The binder covered a patch on a TIGR02646 family protein from unclassified Candidatus Kentron. At one end lay the nonpolar face of a helix, running into a loop with a proline and a phenylalanine. Beside these were a strand bearing an arginine and a lysine-bearing loop that led into another helix.

Target sequence: MDENEYRSLYHAVNPFACPFEKAVLARHCGCEHLRYIHIAEREGAGCKGPLARETCLEFLDLLRRNARFALRLVDTSTAPLPHAREIKAQVGGLRGLARALRAADRAATLTMPDTMAPEDQSPGNVIENVHALLRDAMEAYGDMNALPYGEIVKEITRFEGRSRRGRKGKSGHRGAR

Starting minibinder, 76 residues: SEEKKKFILRERLLQIYFVLEEEGLLKFDEEKLEKEIEKIDDIDEIVEEMRELISFIPSERLREMFKEMIEKVEKM

Predicted starting complex, target first:
Amino acid sequence: MDENEYRSLYHAVNPFACPFEKAVLARHCGCEHLRYIHIAEREGAGCKGPLARETCLEFLDLLRRNARFALRLVDTSTAPLPHAREIKAQVGGLRGLARALRAADRAATLTMPDTMAPEDQSPGNVIENVHALLRDAMEAYGDMNALPYGEIVKEITRFEGRSRRGRKGKSGHRGAR
Amino acid sequence: SEEKKKFILRERLLQIYFVLEEEGLLKFDEEKLEKEIEKIDDIDEIVEEMRELISFIPSERLREMFKEMIEKVEKM
Repeated sequence: MDENEYRSLYHAVNPFACPFEKAVLARHCGCEHLRYIHIAEREGAGCKGPLARETCLEFLDLLRRNARFALRLVDTSTAPLPHAREIKAQVGGLRGLARALRAADRAATLTMPDTMAPEDQSPGNVIENVHALLRDAMEAYGDMNALPYGEIVKEITRFEGRSRRGRKGKSGHRGAR
Repeated sequence: SEEKKKFILRERLLQIYFVLEEEGLLKFDEEKLEKEIEKIDDIDEIVEEMRELISFIPSERLREMFKEMIEKVEKM
């Protein structure tokens, strides 16, 4: 199947693609609404909850808007890596939100260890259910615009993924978009 | 091309079921439903079931979107 045929079929089959598809396919997150689709030998991420998907779209749009300057500083406009930038926004954004929720929960219990655990950004820190994460965030903050984007953006810029030497393209971080 | 149309339409039919379940209008076992949908071998039968179920979707936007998707596949 050539690339044009693939893209046409993909859009016909998956109009409700997961907004965090790059993070999902890279195995950095999952979701209770996740449905993998297979076209030829390629894998895509579909959403079983088109209504719930609107929340994910809104969050991702806000992540991109809030991270614009940080992502541009990394990119310096000499050889842009749109795929790598999108991965940072998706994975770093979800990790940043999860970290903010953990910190808020810890503060609410009045048990306040040091906030000095910035090293838990290993790939093993998988976000298992994006839908649940966003639900918990709305309960804690009340509004999508009230999320702590200042802290979340720090995780976006911090996330680089541990690259294998000389083999960055082998990570399989491709979406069909 | 007939098999390609059936593949697309079966996935679309399943997505209509997902919308109806999300709206709380029905419940189903996804794996069992997929097997039942695979038994429908006639494109016209798939489309007829899709149109019937689309009428129960509360969102006018989603109803129109699914109707357009059917038309696009029929013209392939």

All structures and outcomes here were computed, and none was measured in a lab.

The binder's first helix ran across the patch, from target Leu9, Ala12 and Val13 to target Pro50 and Leu51. Its second helix offered glutamates to target Arg35 and Lys48, and its fourth covered target Pro15 and Phe16. Each mutant was made from, and compared with, the best design so far, called the reference.

## Mutant 1: position 8

With p.Ile8Thr in the first helix, the design ranked lower and was set aside. Binder Ile8 had rested against target Leu9 and Ala12, whereas threonine reached only Ala12, and binder Lys4 also lost its contact with Leu9. A smaller, more polar side chain probably covered this nonpolar face less well.

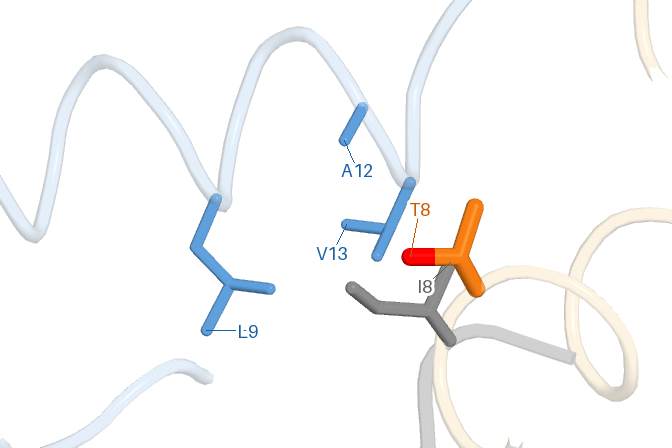
The p.Ile8Thr substitution, with the old side chain in gray, the new one in orange, and target Leu9, Ala12 and Val13 in blue. Only one of the repeated predictions is pictured each time, with dashes for its possible hydrogen bonds; the text follows the consensus of the predictions, so the two can differ.

## Mutant 2: positions 7, 8 and 14

Combining p.Phe7Tyr, p.Ile8Phe and p.Leu14Trp gave a far poorer predicted binder. In the reference, binder Phe7 and Ile8 together covered target Leu9, Ala12 and Val13, while binder Leu14 only grazed target Arg35. The mutant could not be placed reliably on the target. Larger side chains may have crowded the first helix's binding face, but no single substitution could be blamed.

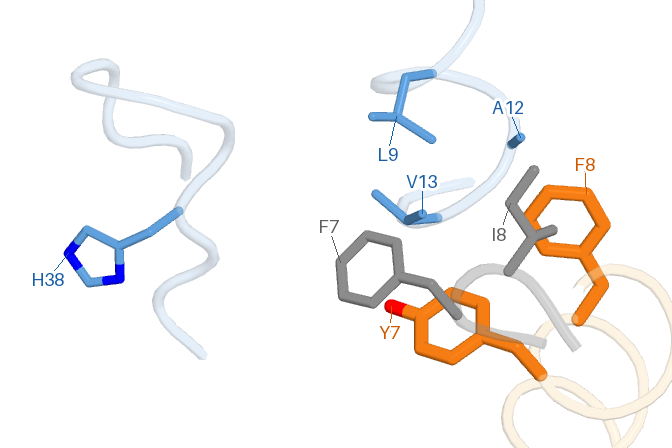
The p.Ile8Phe and p.Phe7Tyr substitutions beside target Leu9, Ala12, Val13 and His38.

## Mutant 3: positions 11, 18 and 34

The set p.Glu11Ser, p.Phe18Arg and p.Glu34Asp ranked far worse. All three original residues had met target Arg35, the glutamates through salt bridges and the phenylalanine by lying against it. No trustworthy binding arrangement emerged for the mutant. Removing one acid, shortening another and adding a positive charge plausibly made a poor match for target Arg35 and Lys48.

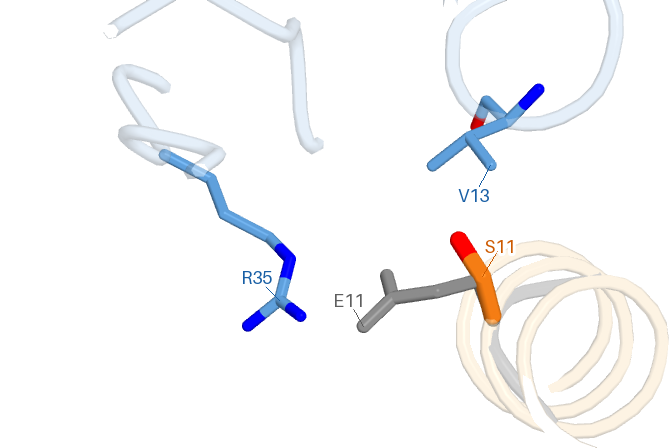
The p.Glu11Ser substitution near target Val13 and Arg35, with the mutant overlaid on the reference's pose.

## Mutant 4: isoleucine at position 4

Near the start of the first helix, p.Lys4Ile left the ranking about the same and was not kept. The binder's lysine had lain against target Leu9, which the shorter, branched isoleucine scarcely reached. Loosening this contact appeared to cost little.

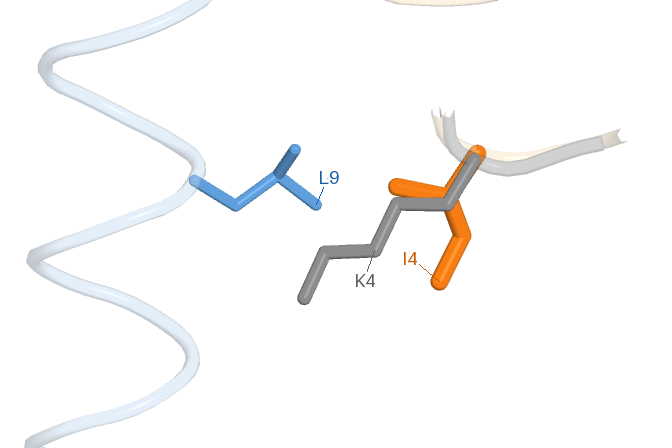
The p.Lys4Ile substitution next to target Leu9.

## Mutant 5: methionine at position 4

At the same site, p.Lys4Met was computed to be roughly neutral, so the reference stood. Methionine, long and flexible like lysine, preserved the contact with target Leu9 without the charge. Together with the isoleucine result, this suggested a tolerant position at the edge of the interface.

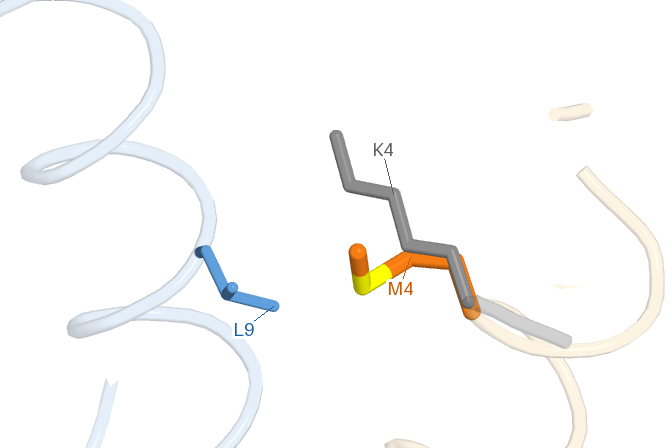
The p.Lys4Met substitution next to target Leu9.

## Mutant 6: leucine at position 12

The first-helix substitution p.Arg12Leu ranked far higher and became the reference. Binder Arg12 had hydrogen-bonded to the backbone of target Ala12 and Val13 while touching Val13 and Pro15. Leucine kept only the Pro15 contact, and binder Gln15 lost its hydrogen bond to the target Val13 backbone too.

Hydrogen bonds alone were therefore a poor guide. A likely explanation was that leucine suited the nonpolar proline ring and avoided the cost of drawing a charged group partly out of water.

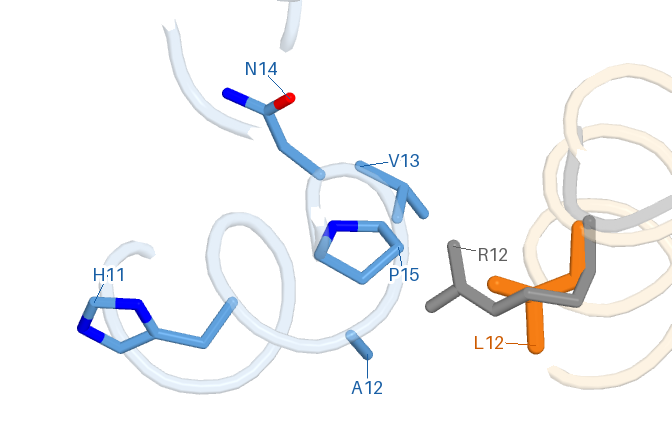
The p.Arg12Leu substitution beside the target stretch from His11 to Pro15.

## Mutant 7: positions 12, 22 and 62

Together, p.Leu12Ala, p.Glu22Lys and p.Leu62Val were computed to be highly unfavorable. Binder Leu12 had touched target Pro15, binder Leu62 had touched target Phe16, and binder Glu22 had hydrogen-bonded to the backbone of target Leu51 and Ala52. The mutant's placement was too uncertain to read new contacts. Trimming the leucines, reversing the charge, or both could have been responsible.

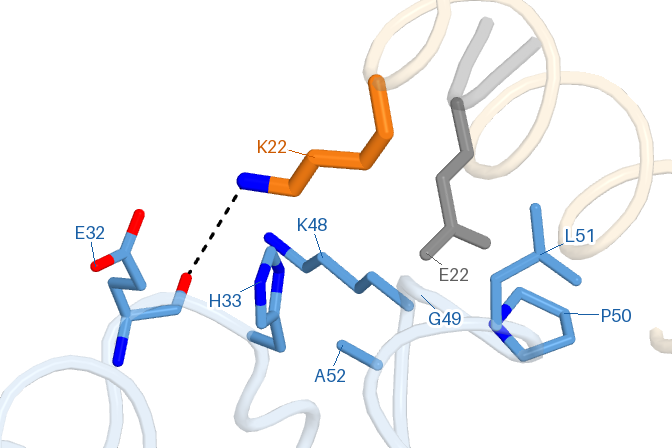
The p.Glu22Lys substitution near target Glu32, His33 and Lys48 through Ala52.

## Mutant 8: position 33

In the second helix, p.Leu33Val ranked about level with the reference and was not adopted. Neither leucine nor valine made lasting contact with the target, which fitted the lack of effect.

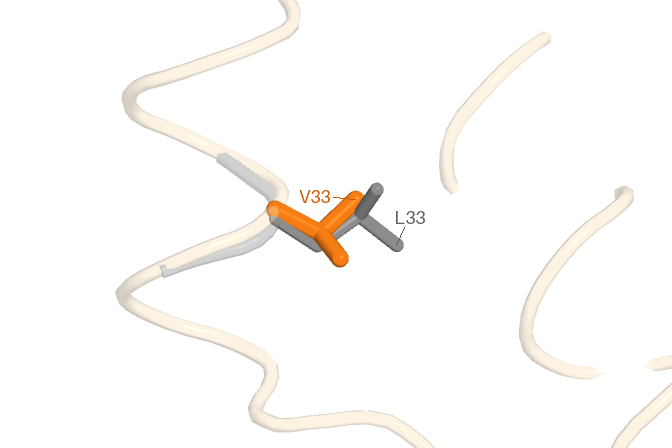
The p.Leu33Val substitution, with no target residue near enough to be drawn.

## Mutant 9: position 7

After p.Phe7Leu, the design was about as good a predicted binder as before, and phenylalanine stayed. Its ring had spanned target Leu9 and Val13, while leucine met Leu9 alone. A smaller nonpolar side chain apparently sufficed here.

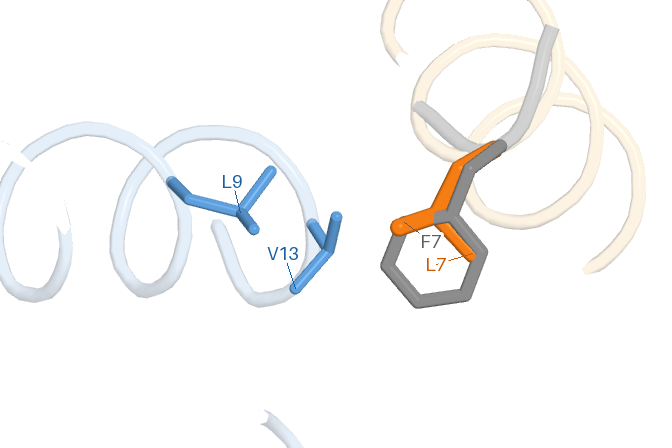
The p.Phe7Leu substitution facing target Leu9 and Val13.

## Mutant 10: position 11

With p.Glu11Asn, the modelled interface improved, and asparagine joined Leu12 in the reference. The new side chain still touched target Val13, but a hydrogen bond replaced the salt bridge to target Arg35. Binder Glu30 and Glu34 also lost their salt bridges to that arginine, while binder Gln15 gained a hydrogen bond to the backbone of target Cys47.

A short, neutral amide may have suited a site bordered by both a valine and an arginine, since it could engage the latter without holding a charge against the former.

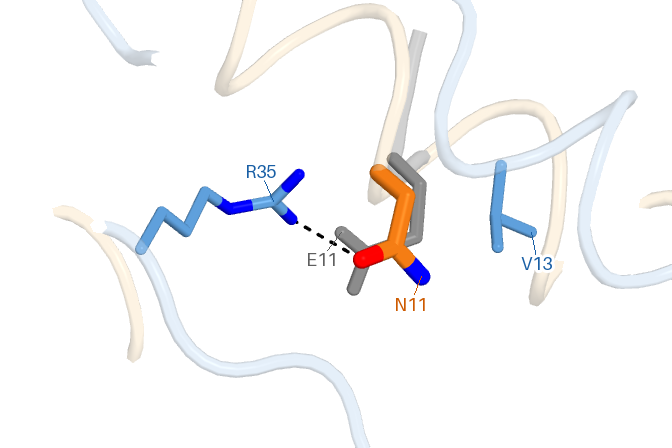
The p.Glu11Asn substitution with target Val13 and Arg35.

## Mutant 11: arginine at position 12

The reversion p.Leu12Arg, now alongside binder Asn11, ranked far lower. Arginine gave up leucine's contact with target Pro15 to lie against target Ala12 and bond to its backbone. Binder Gln15 touched Pro15 instead and lost its bond to target Cys47. A restored salt bridge between binder Glu34 and target Arg35 did not compensate, which strengthened the case for keeping leucine.

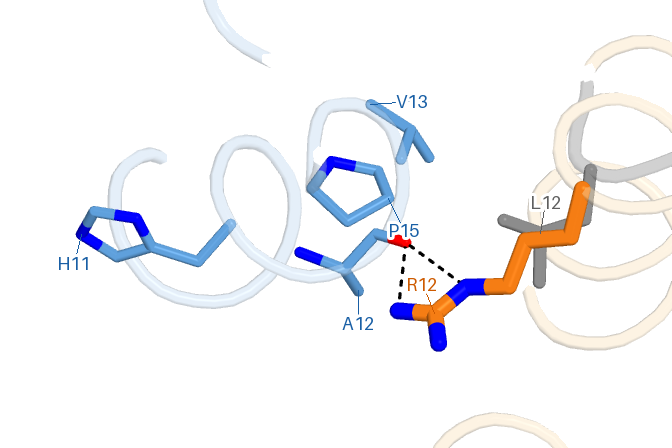
The p.Leu12Arg substitution near target His11, Ala12, Val13 and Pro15.

## Mutant 12: positions 7, 12 and 74

When p.Phe7Leu, p.Leu12Arg and p.Glu74Met came together, the modelled interface deteriorated sharply. Binder Leu7 only brushed target Leu9 and Val13, and position 74, in the fourth helix, had no stable target contact before or after. Binder Arg12 touched target Pro15 this time and again bonded to the Ala12 backbone, while binder Gln15 again lost target Cys47. The arginine was the likeliest cause, having produced a large drop by itself.

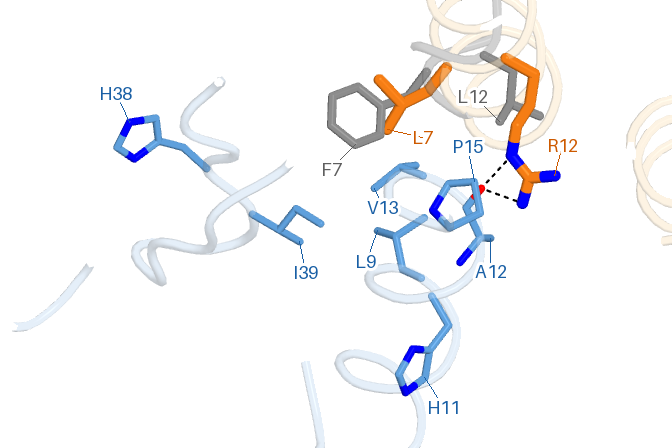
The p.Phe7Leu and p.Leu12Arg substitutions among target residues including Leu9, Ala12, Val13 and Pro15.

## Mutant 13: positions 11, 18 and 65

A mutant carrying p.Asn11Gln, p.Phe18Asp and p.Met65Gln was a poorer predicted binder. Binder Gln11 stayed against target Val13 but lacked asparagine's hydrogen bond to target Arg35, which formed salt bridges with binder Asp18 and Glu30. In the fourth helix, Gln65 hardly reached target Phe16, where methionine had rested. The new charge pairs seemed not to repay these losses, though the substitutions could not be separated here.

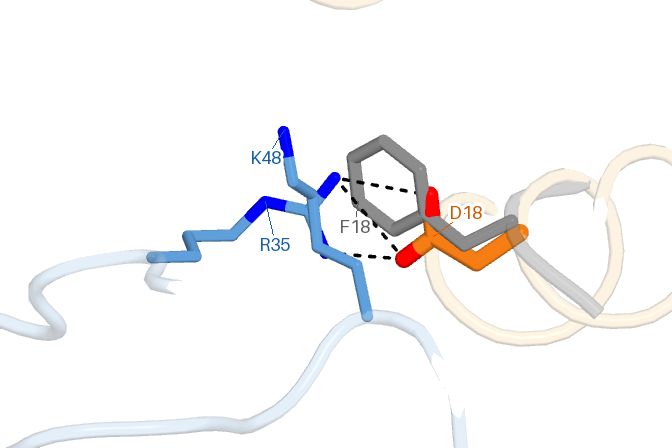
The p.Phe18Asp substitution of this triple mutant beside target Arg35 and Lys48.

## Mutant 14: position 22

Late in the first helix, p.Glu22Ser made little difference to the ranking and was not carried forward. Glutamate had touched target Gly49 and Leu51 and bonded to the backbone of Leu51 and Ala52, whereas serine merely skimmed target Lys48 and Gly49. Elsewhere, binder Gln15 gained a hydrogen bond to target Arg35, and binder Leu62 and Met69 reached target Leu51 and Phe16, respectively. Either these gains offset the loss or the glutamate's bonds had been worth little.

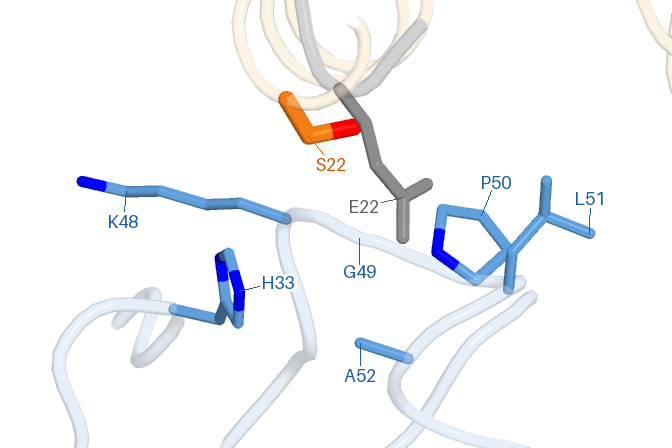
The p.Glu22Ser substitution near target His33 and Lys48 through Ala52.

## Mutant 15: position 18

On its own, p.Phe18Asp was computed to be unfavorable. The binder's phenylalanine had lain against target Arg35 and Lys48; aspartate kept the Lys48 contact and formed a salt bridge with Arg35, as did binder Glu30. Meanwhile, binder Asn11 lost its bond to that arginine, and binder Glu22 traded its target Gly49 contact and Leu51 backbone bond for target His33.

Arginine and lysine have long hydrocarbon stems as well as charged tips, and a broad ring probably suited them better than a small acid did. This substitution could also have accounted for the drop in mutant 13.

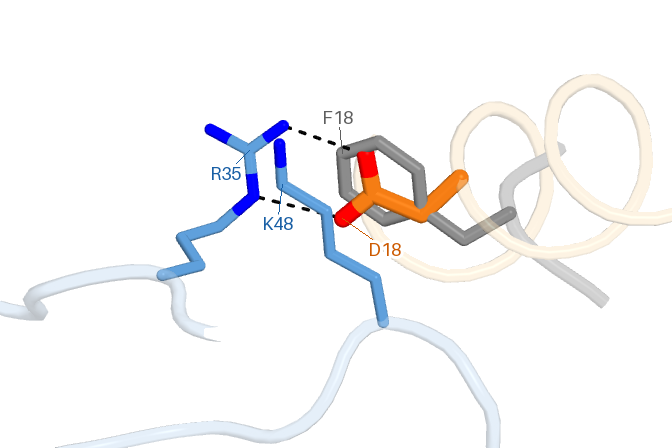
The lone p.Phe18Asp substitution beside target Arg35 and Lys48.

## Mutant 16: positions 8, 15 and 19

The first-helix trio p.Ile8Leu, p.Gln15Trp and p.Val19Trp ranked far worse. Binder Gln15 had touched target Phe16 and bonded to the backbone of Cys47 and Lys48. Its replacement bonded to the target Val13 backbone and spread over Pro15, Phe16, Arg35 and Gly46 through Lys48, while binder Trp19 kept valine's contact with target Pro50.

However, binder Leu8 held only target Ala12, giving up Leu9 and Val13. Binder Lys4, Asn11 and Leu12 also lost their respective links to target Leu9, Arg35 and Pro15. The added bulk may have shifted the helix out of its seat, though each substitution's share remained unknown.

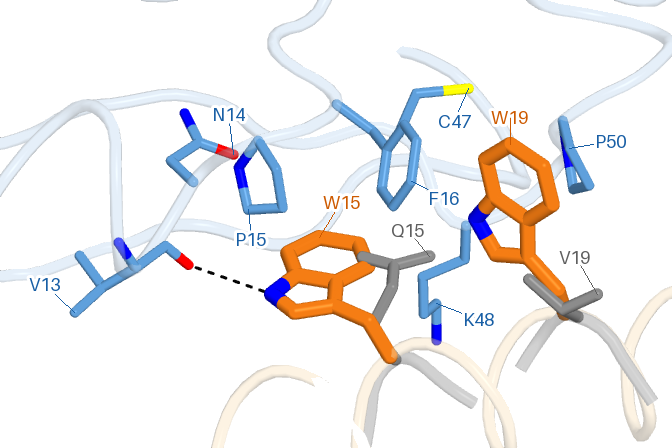
The p.Gln15Trp and p.Val19Trp substitutions with target Val13 through Phe16, Cys47, Lys48 and Pro50.

## Mutant 17: positions 19, 22 and 58

The combination of p.Val19Ala, p.Glu22Val and p.Pro58Glu ranked better and became the reference. Binder Ala19 still touched target Pro50 and added a backbone-to-backbone hydrogen bond with target Lys48. Binder Val22 exchanged glutamate's bonds to the target backbone for a seat against target His33, Lys48 and Gly49. Binder Gln15 also bonded to target Arg35, and binder Met69 reached target Phe16.

Smaller side chains may have let the first helix settle closer to the target loop. Position 58, in a binder loop, made no lasting target contact either way, but none of the three substitutions was tested alone.

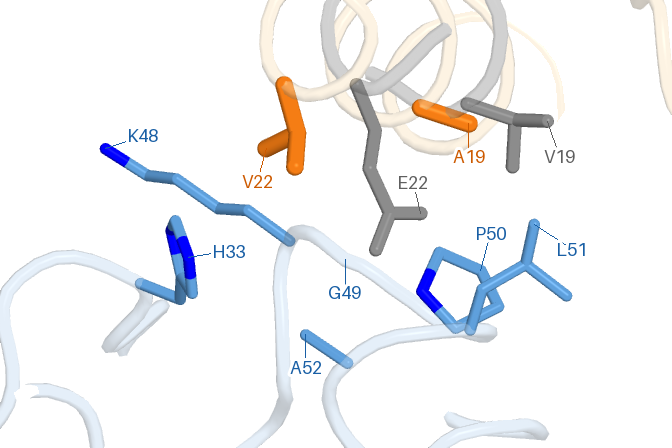
The p.Glu22Val and p.Val19Ala substitutions near target His33 and Lys48 through Ala52.

## The resulting design

The best design carried p.Glu11Asn, p.Arg12Leu, p.Val19Ala, p.Glu22Val and p.Pro58Glu. It ranked far higher than the start, and its interface was predicted with confidence.

Final sequence: SEEKKKFILRNLLLQIYFALEVEGLLKFDEEKLEKEIEKIDDIDEIVEEMRELISFIESERLREMFKEMIEKVEKM

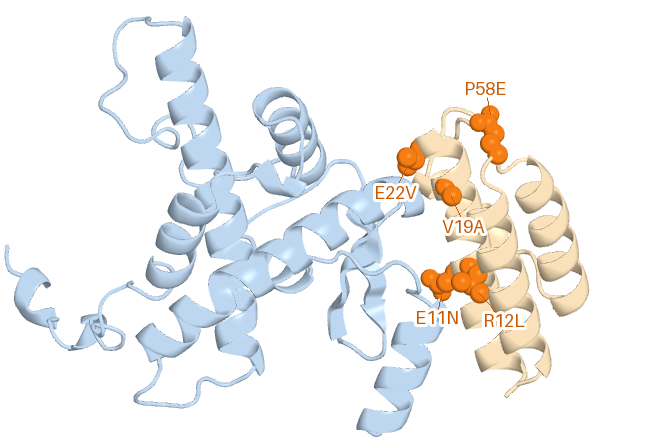
The whole final complex, with the target in pale blue, the binder in pale orange and side chains that differ from the start as orange spheres.

## What this target wanted

The predictions favored a first helix with nonpolar side chains over the target's nonpolar surface. The clearest preference was leucine over arginine at binder position 12, against target Pro15. Isoleucine did better than threonine at position 8, over target Leu9, Ala12 and Val13. Binder position 7 accepted phenylalanine or leucine, and position 4 was tolerant.

Around target Arg35 and Lys48, the favored arrangement was a neutral asparagine at binder position 11 and phenylalanine at 18, with Gln15 supplying hydrogen bonds. Small nonpolar residues at 19 and 22 suited the neighboring target loop, although that evidence came from a combined change. Binder Leu62, Met65, Phe66 and Met69 surrounded target Phe16, and binder Glu30 and Arg61 paired with target Lys48 and Glu54, but none of these was tested singly.

The predictions argued against arginine at binder position 12, against trading the ring at 18 for an acid and, less certainly, against adding several bulky side chains to the first helix at once. On this surface, an extra salt bridge or hydrogen bond was no dependable substitute for a well-fitted nonpolar contact.